# A nanobody against U6 snRNA phosphodiesterase, side chain by side chain

An arginine sits on a strand of U6 snRNA phosphodiesterase from Sauria, offering a positive charge beside the hydrophobic surfaces of a tryptophan, a leucine and a phenylalanine. The nanobody followed here is modelled against this patch and the surrounding loops.

Target sequence: MSRSALHVLRMFKEQEEQEAPPDESEKHGGRLRTFPHERGNWATHVYMPYVAEEDFQGLLQALLCCARTYVPSLSPLPEFHISLSQVVVLRYHWIAPFVQSLKERLRSVSRFICRADQVKVYTNQTKTRTFLGLEVSSGYSKLSELVSEVDKVMEEFSLATFYKDPSFHLSLAWGLGDLSEALGGQRLQELQETVDGFEDSSSFLRIPGTEVRCKSGNKFFSFPLR

Starting nanobody: QVQLVESGGGMVQPGGSLRLSCAASGFTFSSYYMSWVRRAPGKGPEWVSTINKDGSASSYADSVKGRFTISRDNAKNTLYLQMNSLKPEDTALYYCARDVGGYGYDIFDHWGQGTQVTVSS

The predicted pose of the binder on its target:
């Protein structure tokens, strides 16, 4: 992201904080949060969802069983997806035009299938969370095409584009801290052997690219591919 | 259904201590990671700390390491935050949150109304 684009983003964030009315908050014990998003700051993420099937649950349990011998607290994620954007902050009044721009850009993108079967360990930027995931080994060019279209929308709205040469992956499970050493080396190879043992008997490692989703705050938008 | 109720906030002088509590109900408390998140006036939410299911591991934001201690009592369905050596910049509304994990974006599916902590002379 250019320095000019970052400056403009900060200006919009500050202006929205001062001008826009409070947005929806989630309430505890219900469908609404009791902690509101910061006024004018809508966390926005574009991704490709993956709906786990029965065979995938078997793989997940086998991987967790193996990984938990090294990291007993490792916990499965509740939902699965492949990220197509960084998480960005969007002004409330620009959510609708942003979504419309995504809709227009994604309208002609064809459906595809990718394969995620390479076990990798990822951390967040602050290394306070570690993720066990499956990196994409096939379909990178199609995913890059999707990211290119998403990035054009991001640029239109002066938002951060995705990382260069991204590691497209499906995060499966997570734990606290930097667990890279605990899950690395020979241990990572054992996890990979578990995946390889499932590979020939199932198509669950194949992920259909049929839909892009955008979450902005508590709102969800869906963009079916052709 | 899921309820999280924070308490123990208040006004304290710099260098002081407070212990926050969060009473959980409507779900199996011991099956979830739990977090504290705070929101200072005019700022966005800031993650403070997370604790795993049995309390054996925890993680902290750099701004609070060595001063704050997260803990839980699964028999009482209660989450705690011991805050020592408080600074004016710790002034915020503190939320207890049920943590389901996420990449690049902490995912909290439920949290409470918060308890106010004010650090001033």
């Amino acid at each position: 992201m250019s320095r000019s684009a970052l400056h403009v983003l900060r200006m919009f964030k500050e202006q929205e904080e001062q001008e826009a009315p409070p947005d929806e908050s989630e309430k505890h014990g219900g469908r609404l949060r009791t902690f509101p998003h910061e006024r004018g700051n809508w966390a926005t993420h574009v991704y490709m969802p993956y709906v786990a099937e029965e065979d995938f649950q078997g793989l997940l349990q086998a991987l967790l069983c193996c990984a938990r011998t090294y990291v007993p607290s490792l916990s499965p994620l509740p939902e699965f997806h492949i990220s197509l954007s960084q998480v960005v902050v969007l002004r409330y009044h620009w959510i609708a035009p942003f979504v419309q721009s995504l809709k227009e850009r994604l309208r002609s993108v064809s459906r595809f299938i990718c394969r995620a079967d390479q076990v990798k360990v990822y951390t967040n930027q602050t290394k306070t969370r570690t993720f066990l995931g499956l990196e994409v080994s096939s379909g990178y060019s199609k995913l890059s095409e999707l990211v290119s279209e998403v990035d054009k929308v991001m640029e239109e709205f002066s938002l951060a584009t995705f990382y260069k040469d991204p590691s497209f992956h499906l995060s499966l499970a997570w734990g606290l801290g930097d667990l890279s050493e605990a899950l690395g080396g020979q241990r990572l190879q054992e996890l990979q052997e578990t995946v390889d043992g499932f590979e020939d008997s199932s198509s669950f490692l194949r992920i259909p690219g049929t839909e892009v989703r955008c979450k902005s705050g508590n709102k969800f938008f869906s963009f079916p591919l052709r | 259904q899921v309820q999280l109720v924070e308490s123990g906030g208040g006004m304290v002088q710099p260098g002081g201590s407070l212990r926050l509590s969060c009473a959980a109900s409507g779900f199996t408390f011991s099956s979830y990671y739990m977090s504290w998140v705070r929101r200072a006036p005019g700022k966005g939410p800031e993650w403070v700390s997370t604790i795993n299911k049995d309390g054996s591991a925890s993680s902290y934001a750099d701004s609070v390491k060595g001063r704050f201690t997260i803990s839980r009592d699964n028999a009482k369905n209660t989450l705690y935050l011991q805050m020592n050596s408080l600074k004016p910049e710790d002034t915020a509304l503190y939320y207890c949150a049920r943590d389901v994990g996420g990449y690049g974006y902490d995912i909290f599916d439920h949290w409470g109304q918060g308890t106010q902590v004010t650090v001033s002379s």

Every structure and binding outcome below is a prediction, with no laboratory measurement behind it. Residues are numbered sequentially along each chain, not by an antibody scheme. Each round is compared with the working design, the best variant so far.

## The binding loops and the target's strands

Problem: Ile51 in CDR2 only grazes target Leu176, and Phe108 in CDR3 has no steady partner. What does I51M/F108H do?

Solution: Predicted affinity falls. The variant cannot be placed reliably, so contacts offer no explanation and neither substitution can be singled out.

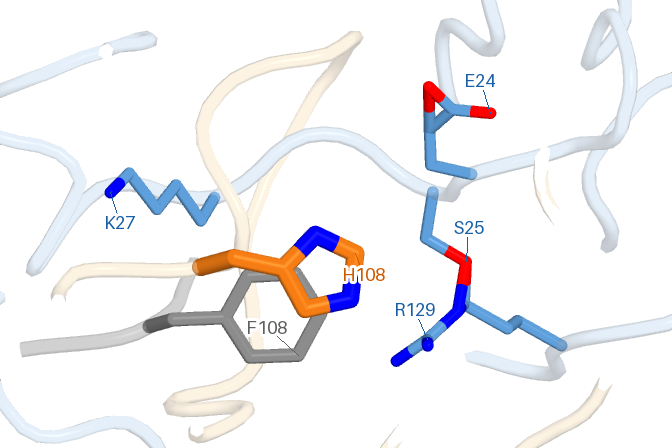
F108H near target Lys27 and Arg129, with the old side chain gray, the new one orange and target residues blue. Dashes in these pictures mark polar contacts in a single prediction; the text goes by what most predictions agree on, which may be fewer bonds.

Problem: Tyr33 in CDR1 hydrogen-bonds to the target's Ser73 backbone and rests against its Ser75, Trp174 and Leu176. Thr50 in CDR2 hydrogen-bonds to target Arg129 and also meets Leu176. How does Y33F/T50E fare?

Solution: The pair is predicted to weaken binding. No dependable pose emerges, though losing both hydroxyl groups may be the cost.

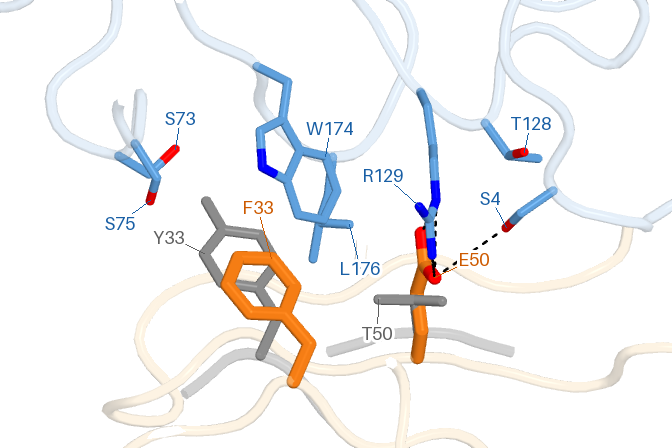
Y33F/T50E with target Ser73, Arg129, Trp174 and Leu176.

Problem: Tyr105 in CDR3 lies against target Ala43 and Val87. What follows from Y105E?

Solution: The substitution is predicted to be damaging, and the binding geometry becomes uncertain. In this version of the loop, the ring may supply packing that nothing else replaces.

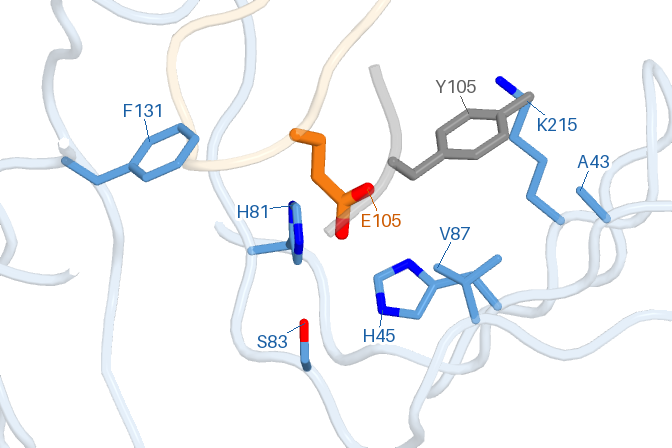
Y105E laid onto the earlier pose, near target Ala43 and Val87.

Problem: Ser35 in CDR1 brushes target Arg129, while nearby Tyr33 covers target Trp174 and Leu176. What about Y33M/S35E?

Solution: Predicted affinity drops, with no trustworthy structure to inspect. The lost ring or a crowded glutamate could be responsible.

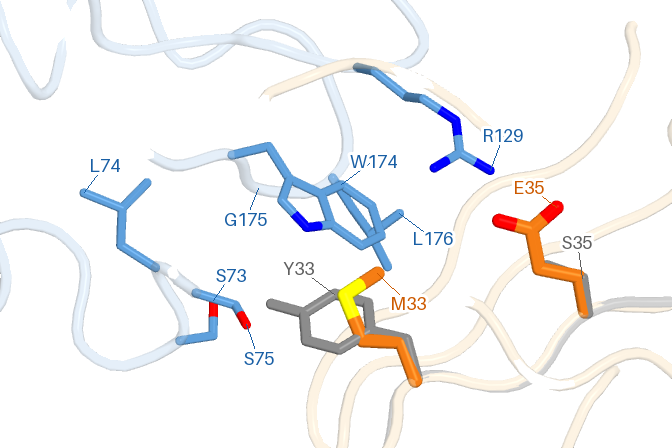
Y33M/S35E laid onto the earlier pose, beside target Arg129, Trp174 and Leu176.

Problem: Ser58 in CDR2 just reaches target Leu176. How does the much larger side chain of S58W do?

Solution: It is predicted to weaken binding, so the starting sequence remains the working design. The pose is unresolved, but tryptophan may simply not fit here.

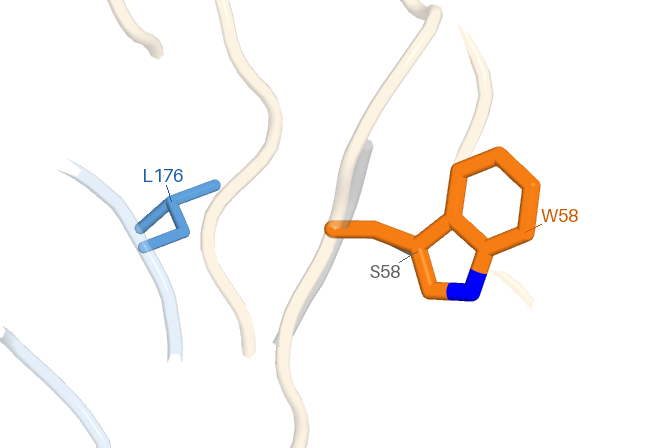
S58W laid onto the earlier pose, near target Leu176.

## CDR3 and its surroundings

Problem: Asp106 in CDR3 forms a salt bridge with target Arg129. What happens with D106P?

Solution: Predicted affinity rises, and D106P enters the working design. Proline only skims the arginine, but the nanobody shifts. Its Tyr103 and Gly104 backbones now hydrogen-bond to target Arg129 and Asn124, respectively. Binder Tyr33 moves its hydrogen bond from target Ser73 to Ser75, and binder Ser59 leaves target Leu176. Proline restricts the backbone, plausibly favoring a loop shape worth more than the salt bridge.

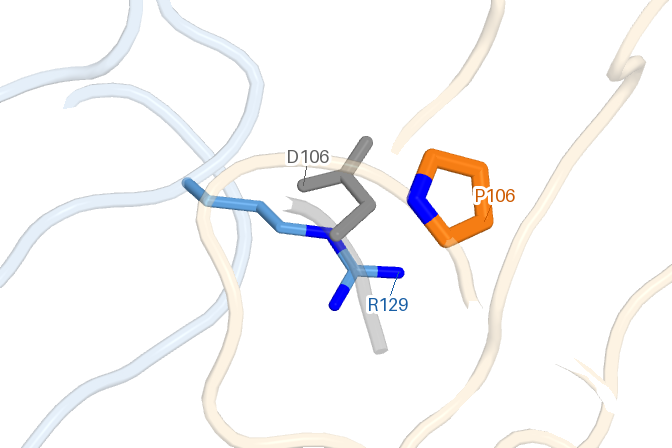
D106P beside target Arg129.

Problem: Neither Tyr32 in CDR1 nor Ile107 in CDR3 touches the target consistently. Does Y32R/I107V matter?

Solution: The modelled interface improves, and both substitutions carry forward. The pose moves, yet neither new residue finds a steady partner, so the contacts leave this gain unexplained.

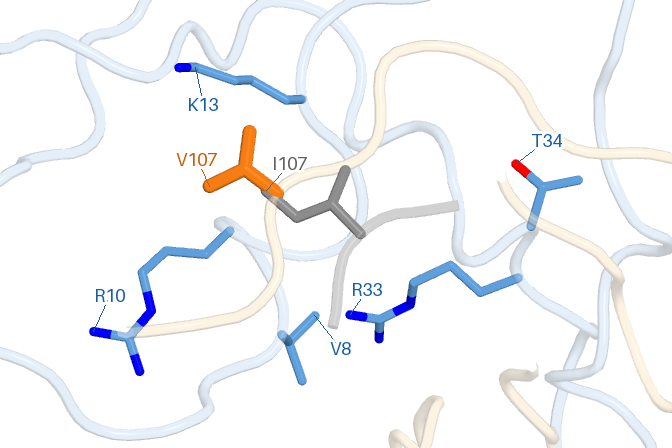
I107V with target Arg33 and Thr34.

Problem: In CDR3, the Gly104 backbone hydrogen-bonds to target Asn124, and Tyr105 leans on target Val87. What comes of G104P/Y105E?

Solution: The pair is predicted to be advantageous and joins the working design. Pro104 keeps the hydrogen bond and adds packing against target Phe131, while Glu105 only brushes target Asn124 and Arg129. In the shifted pose, binder Tyr103, Ser59 and Phe108 settle against target Val87, Leu176 and Phe35, respectively.

Y105E alone lowered predicted affinity in the starting loop. Here Tyr103 may take over the lost ring's job, although neither substitution can claim the gain by itself.

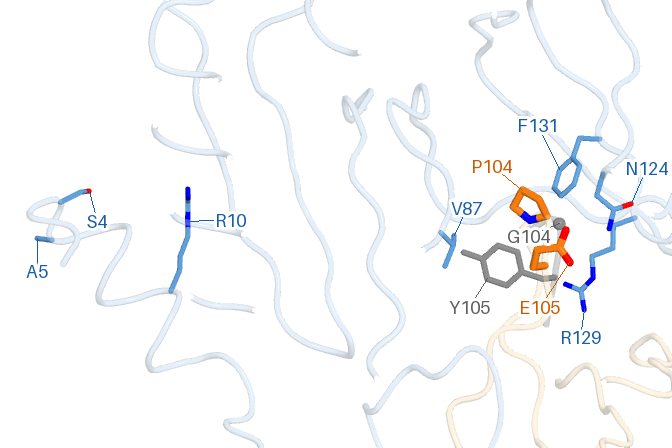
G104P/Y105E with target Val87, Asn124, Arg129 and Phe131.

## CDR2 beside target Thr128 and Leu176

Problem: Ser59 in CDR2 hydrogen-bonds to the target's Thr128 backbone and nestles against that residue and Leu176. What does S59L change?

Solution: It is predicted to be tolerated, with no clear gain, and is not kept. Leucine meets target Thr128 and Gly177 without the hydrogen bond. Binder Tyr33 gains contact with target Ser75, but framework Trp47 leaves target Thr128, and framework Arg39 loses its salt bridge to target Glu38. The gains and losses seem to cancel.

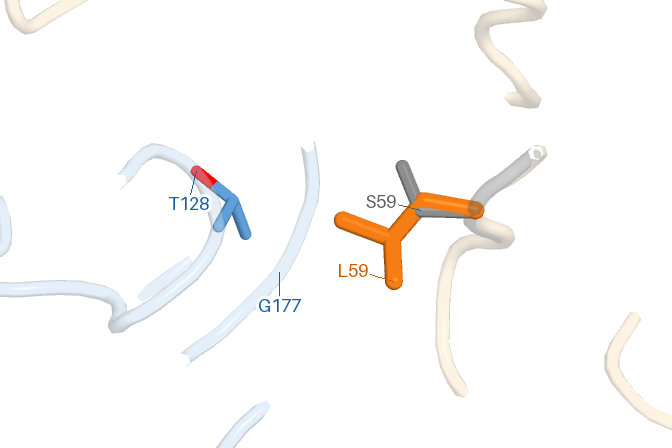
S59L near target Thr128 and Gly177, with the old binder laid onto the new pose.

Problem: Binder Thr50 sits against target Leu176. What is the effect of T50Y?

Solution: Predicted affinity falls sharply, and no convincing pose remains. A space that suits threonine is probably too tight for an aromatic ring.

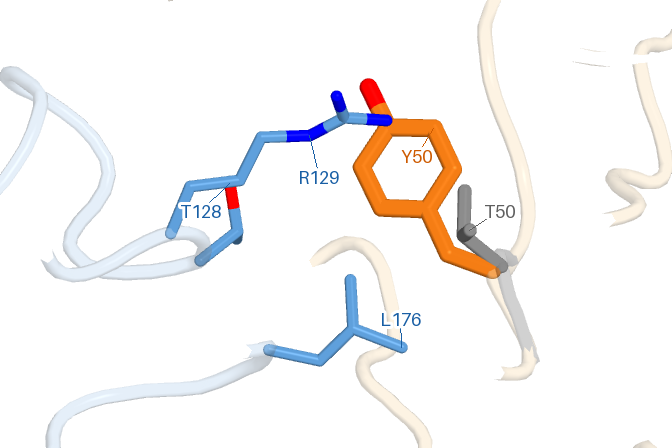
T50Y laid onto the earlier pose, among target Thr128, Arg129 and Leu176.

## CDR3 beside target Trp174

Problem: Binder Gly102 lightly contacts target Leu77, Arg129, Phe131 and Trp174. Its neighbor Tyr103 rests on target Val87 and bonds to Arg129 through its backbone. How does G102P/Y103G turn out?

Solution: The modelled interface deteriorates greatly. Pro102 lies against target Leu77, Pro78 and Trp174, and Gly103 keeps the backbone bond but loses Val87. Binder Arg39 and Ser59 also release target Glu38 and Thr128. Removing the ring, moving the loop's flexible point, or both may be to blame.

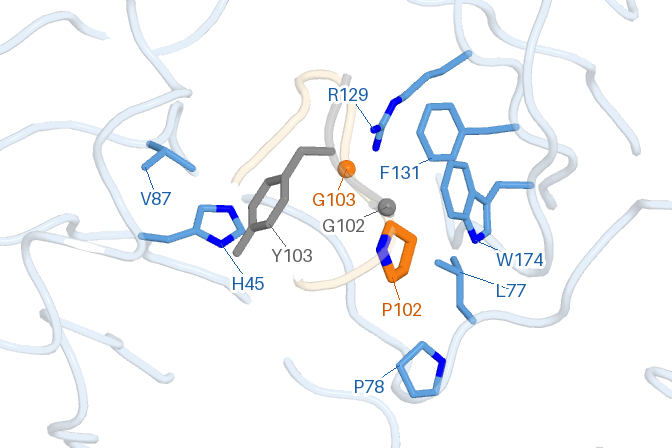
G102P/Y103G with target Leu77, Pro78, Val87, Arg129 and Trp174.

Problem: In CDR3, Gly101 grazes target Arg129 and Trp174, and His110 just reaches target Lys27. What does G101Y/H110E bring?

Solution: Predicted affinity declines. Tyr101 finds target Pro78, but Glu110 has no steady partner. The shift again separates binder Arg39 from target Glu38 and binder Ser59 from target Thr128, which may outweigh the new packing.

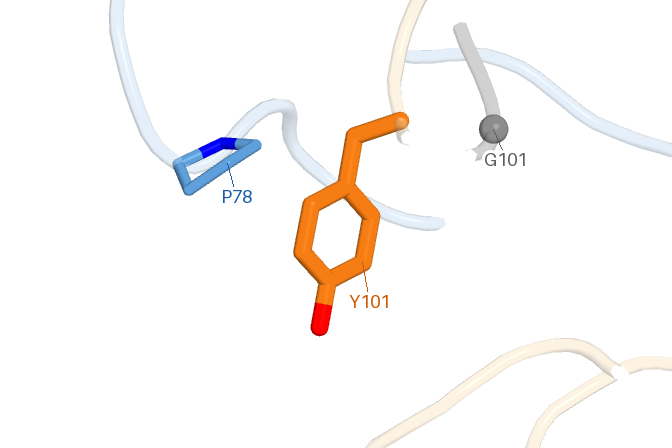
G101Y near target Pro78, with the old binder laid onto the new pose.

Problem: Binder Val100 presses on target Leu32, next to the lightly engaged Gly101 of CDR3. How about V100I/G101S?

Solution: This pair is predicted to be damaging. Ser101 meets target Trp174, but Ile100 gives up Leu32 and only skims target Arg129 and Lys215. Binder Ser59 loses its hold as well, suggesting that even a little added bulk here can displace CDR2.

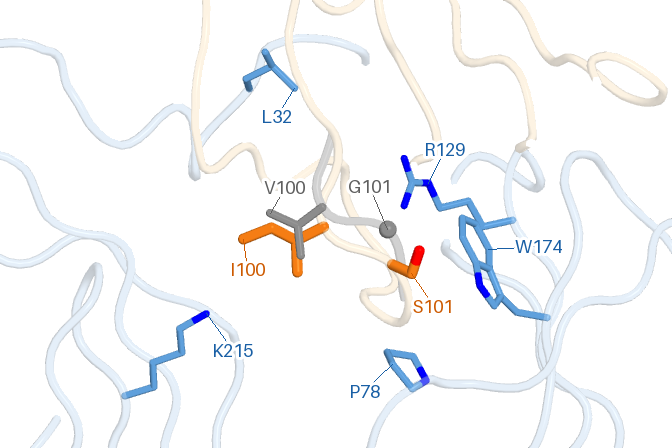
V100I/G101S with target Leu32, Arg129, Trp174 and Lys215.

## Around target Leu176 and Phe131

Problem: Asn52 and Ala57 in CDR2 both make glancing contact with target Ser73 and Leu176. Where does N52H/A57L lead?

Solution: The modelled interface deteriorates. His52 hydrogen-bonds to the target's Ser73 backbone and Leu57 rests on Leu176, but binder Ser59 and Phe108 lose target Thr128 and Phe35. The local gains apparently cost more elsewhere.

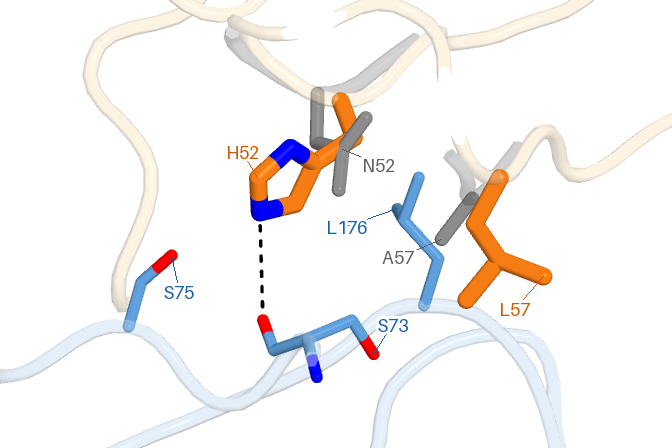
N52H/A57L with target Ser73, Ser75 and Leu176.

Problem: Binder Tyr103 and Pro104 cover target Val87 and Phe131, and their backbones bond to target Arg129 and Asn124. What does Y103M/P104Y do?

Solution: It is predicted to weaken binding severely. The variant has no reliable placement, perhaps because the loop loses both aromatic packing and proline's constraint.

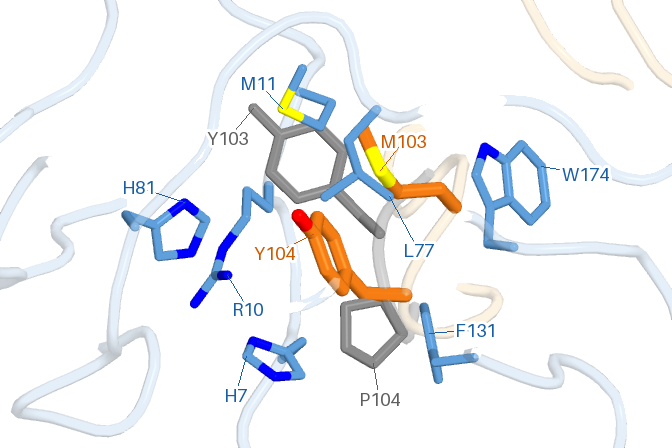
Y103M/P104Y with target Leu77, Phe131 and Trp174.

Problem: Binder Tyr33 lies over target Trp174 and Leu176, and binder Thr50 shares that leucine. What results from Y33D/T50E?

Solution: Predicted affinity falls steeply. Both positions keep their packing partners, and Glu50 forms a salt bridge with target Arg129. Binder Asn52 and Lys53 gain contacts too, but Trp47 and Ser59 lose target Thr128. Burying carboxylates against hydrophobic residues probably costs more than the bridge repays.

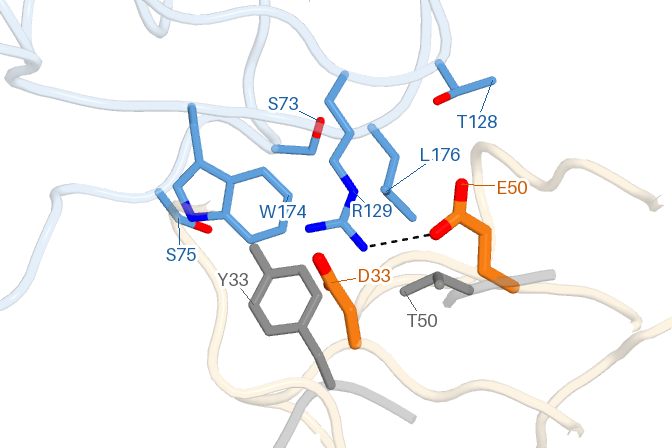
Y33D/T50E with target Thr128, Arg129, Trp174 and Leu176.

## What this target wants

The best design comes from round eight and carries Y32R/G104P/Y105E/D106P/I107V. It ranks far above the start in predicted binding, with a confidently modelled interface.

Final sequence: QVQLVESGGGMVQPGGSLRLSCAASGFTFSSRYMSWVRRAPGKGPEWVSTINKDGSASSYADSVKGRFTISRDNAKNTLYLQMNSLKPEDTALYYCARDVGGYPEPVFDHWGQGTQVTVSS

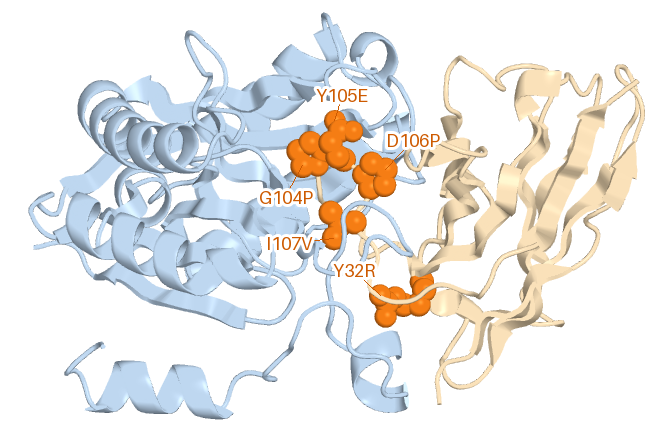
The final complex, with the target pale blue, the binder pale orange and side chains that differ from the start as orange spheres.

The predictions favor a CDR3 with prolines at 104 and 106. Binder Asp99 pairs with target Arg129, while the backbones of Tyr103 and Pro104 bond to target Arg129 and Asn124 and their rings cover target Val87 and Phe131. Across the target's Thr128, Trp174 and Leu176, the favored binder residues are tyrosine at 33, compact threonine at 50 and serine at 59, where leucine is tolerated.

The target loop from Leu32 to Glu38 takes mostly hydrophobic partners: Val100, Val107 and Phe108 in CDR3, and Val37, Pro45, Tyr95 and Trp111 in the framework. Binder Arg39 adds a salt bridge at its end.

The predictions disfavor bulky rings at binder positions 50 and 58. On the evidence of paired substitutions, they also disfavor acids at 33 and 50, larger residues at 100 to 102, and replacing Tyr103. A new local contact tends not to pay when it pulls the rest of the nanobody out of place.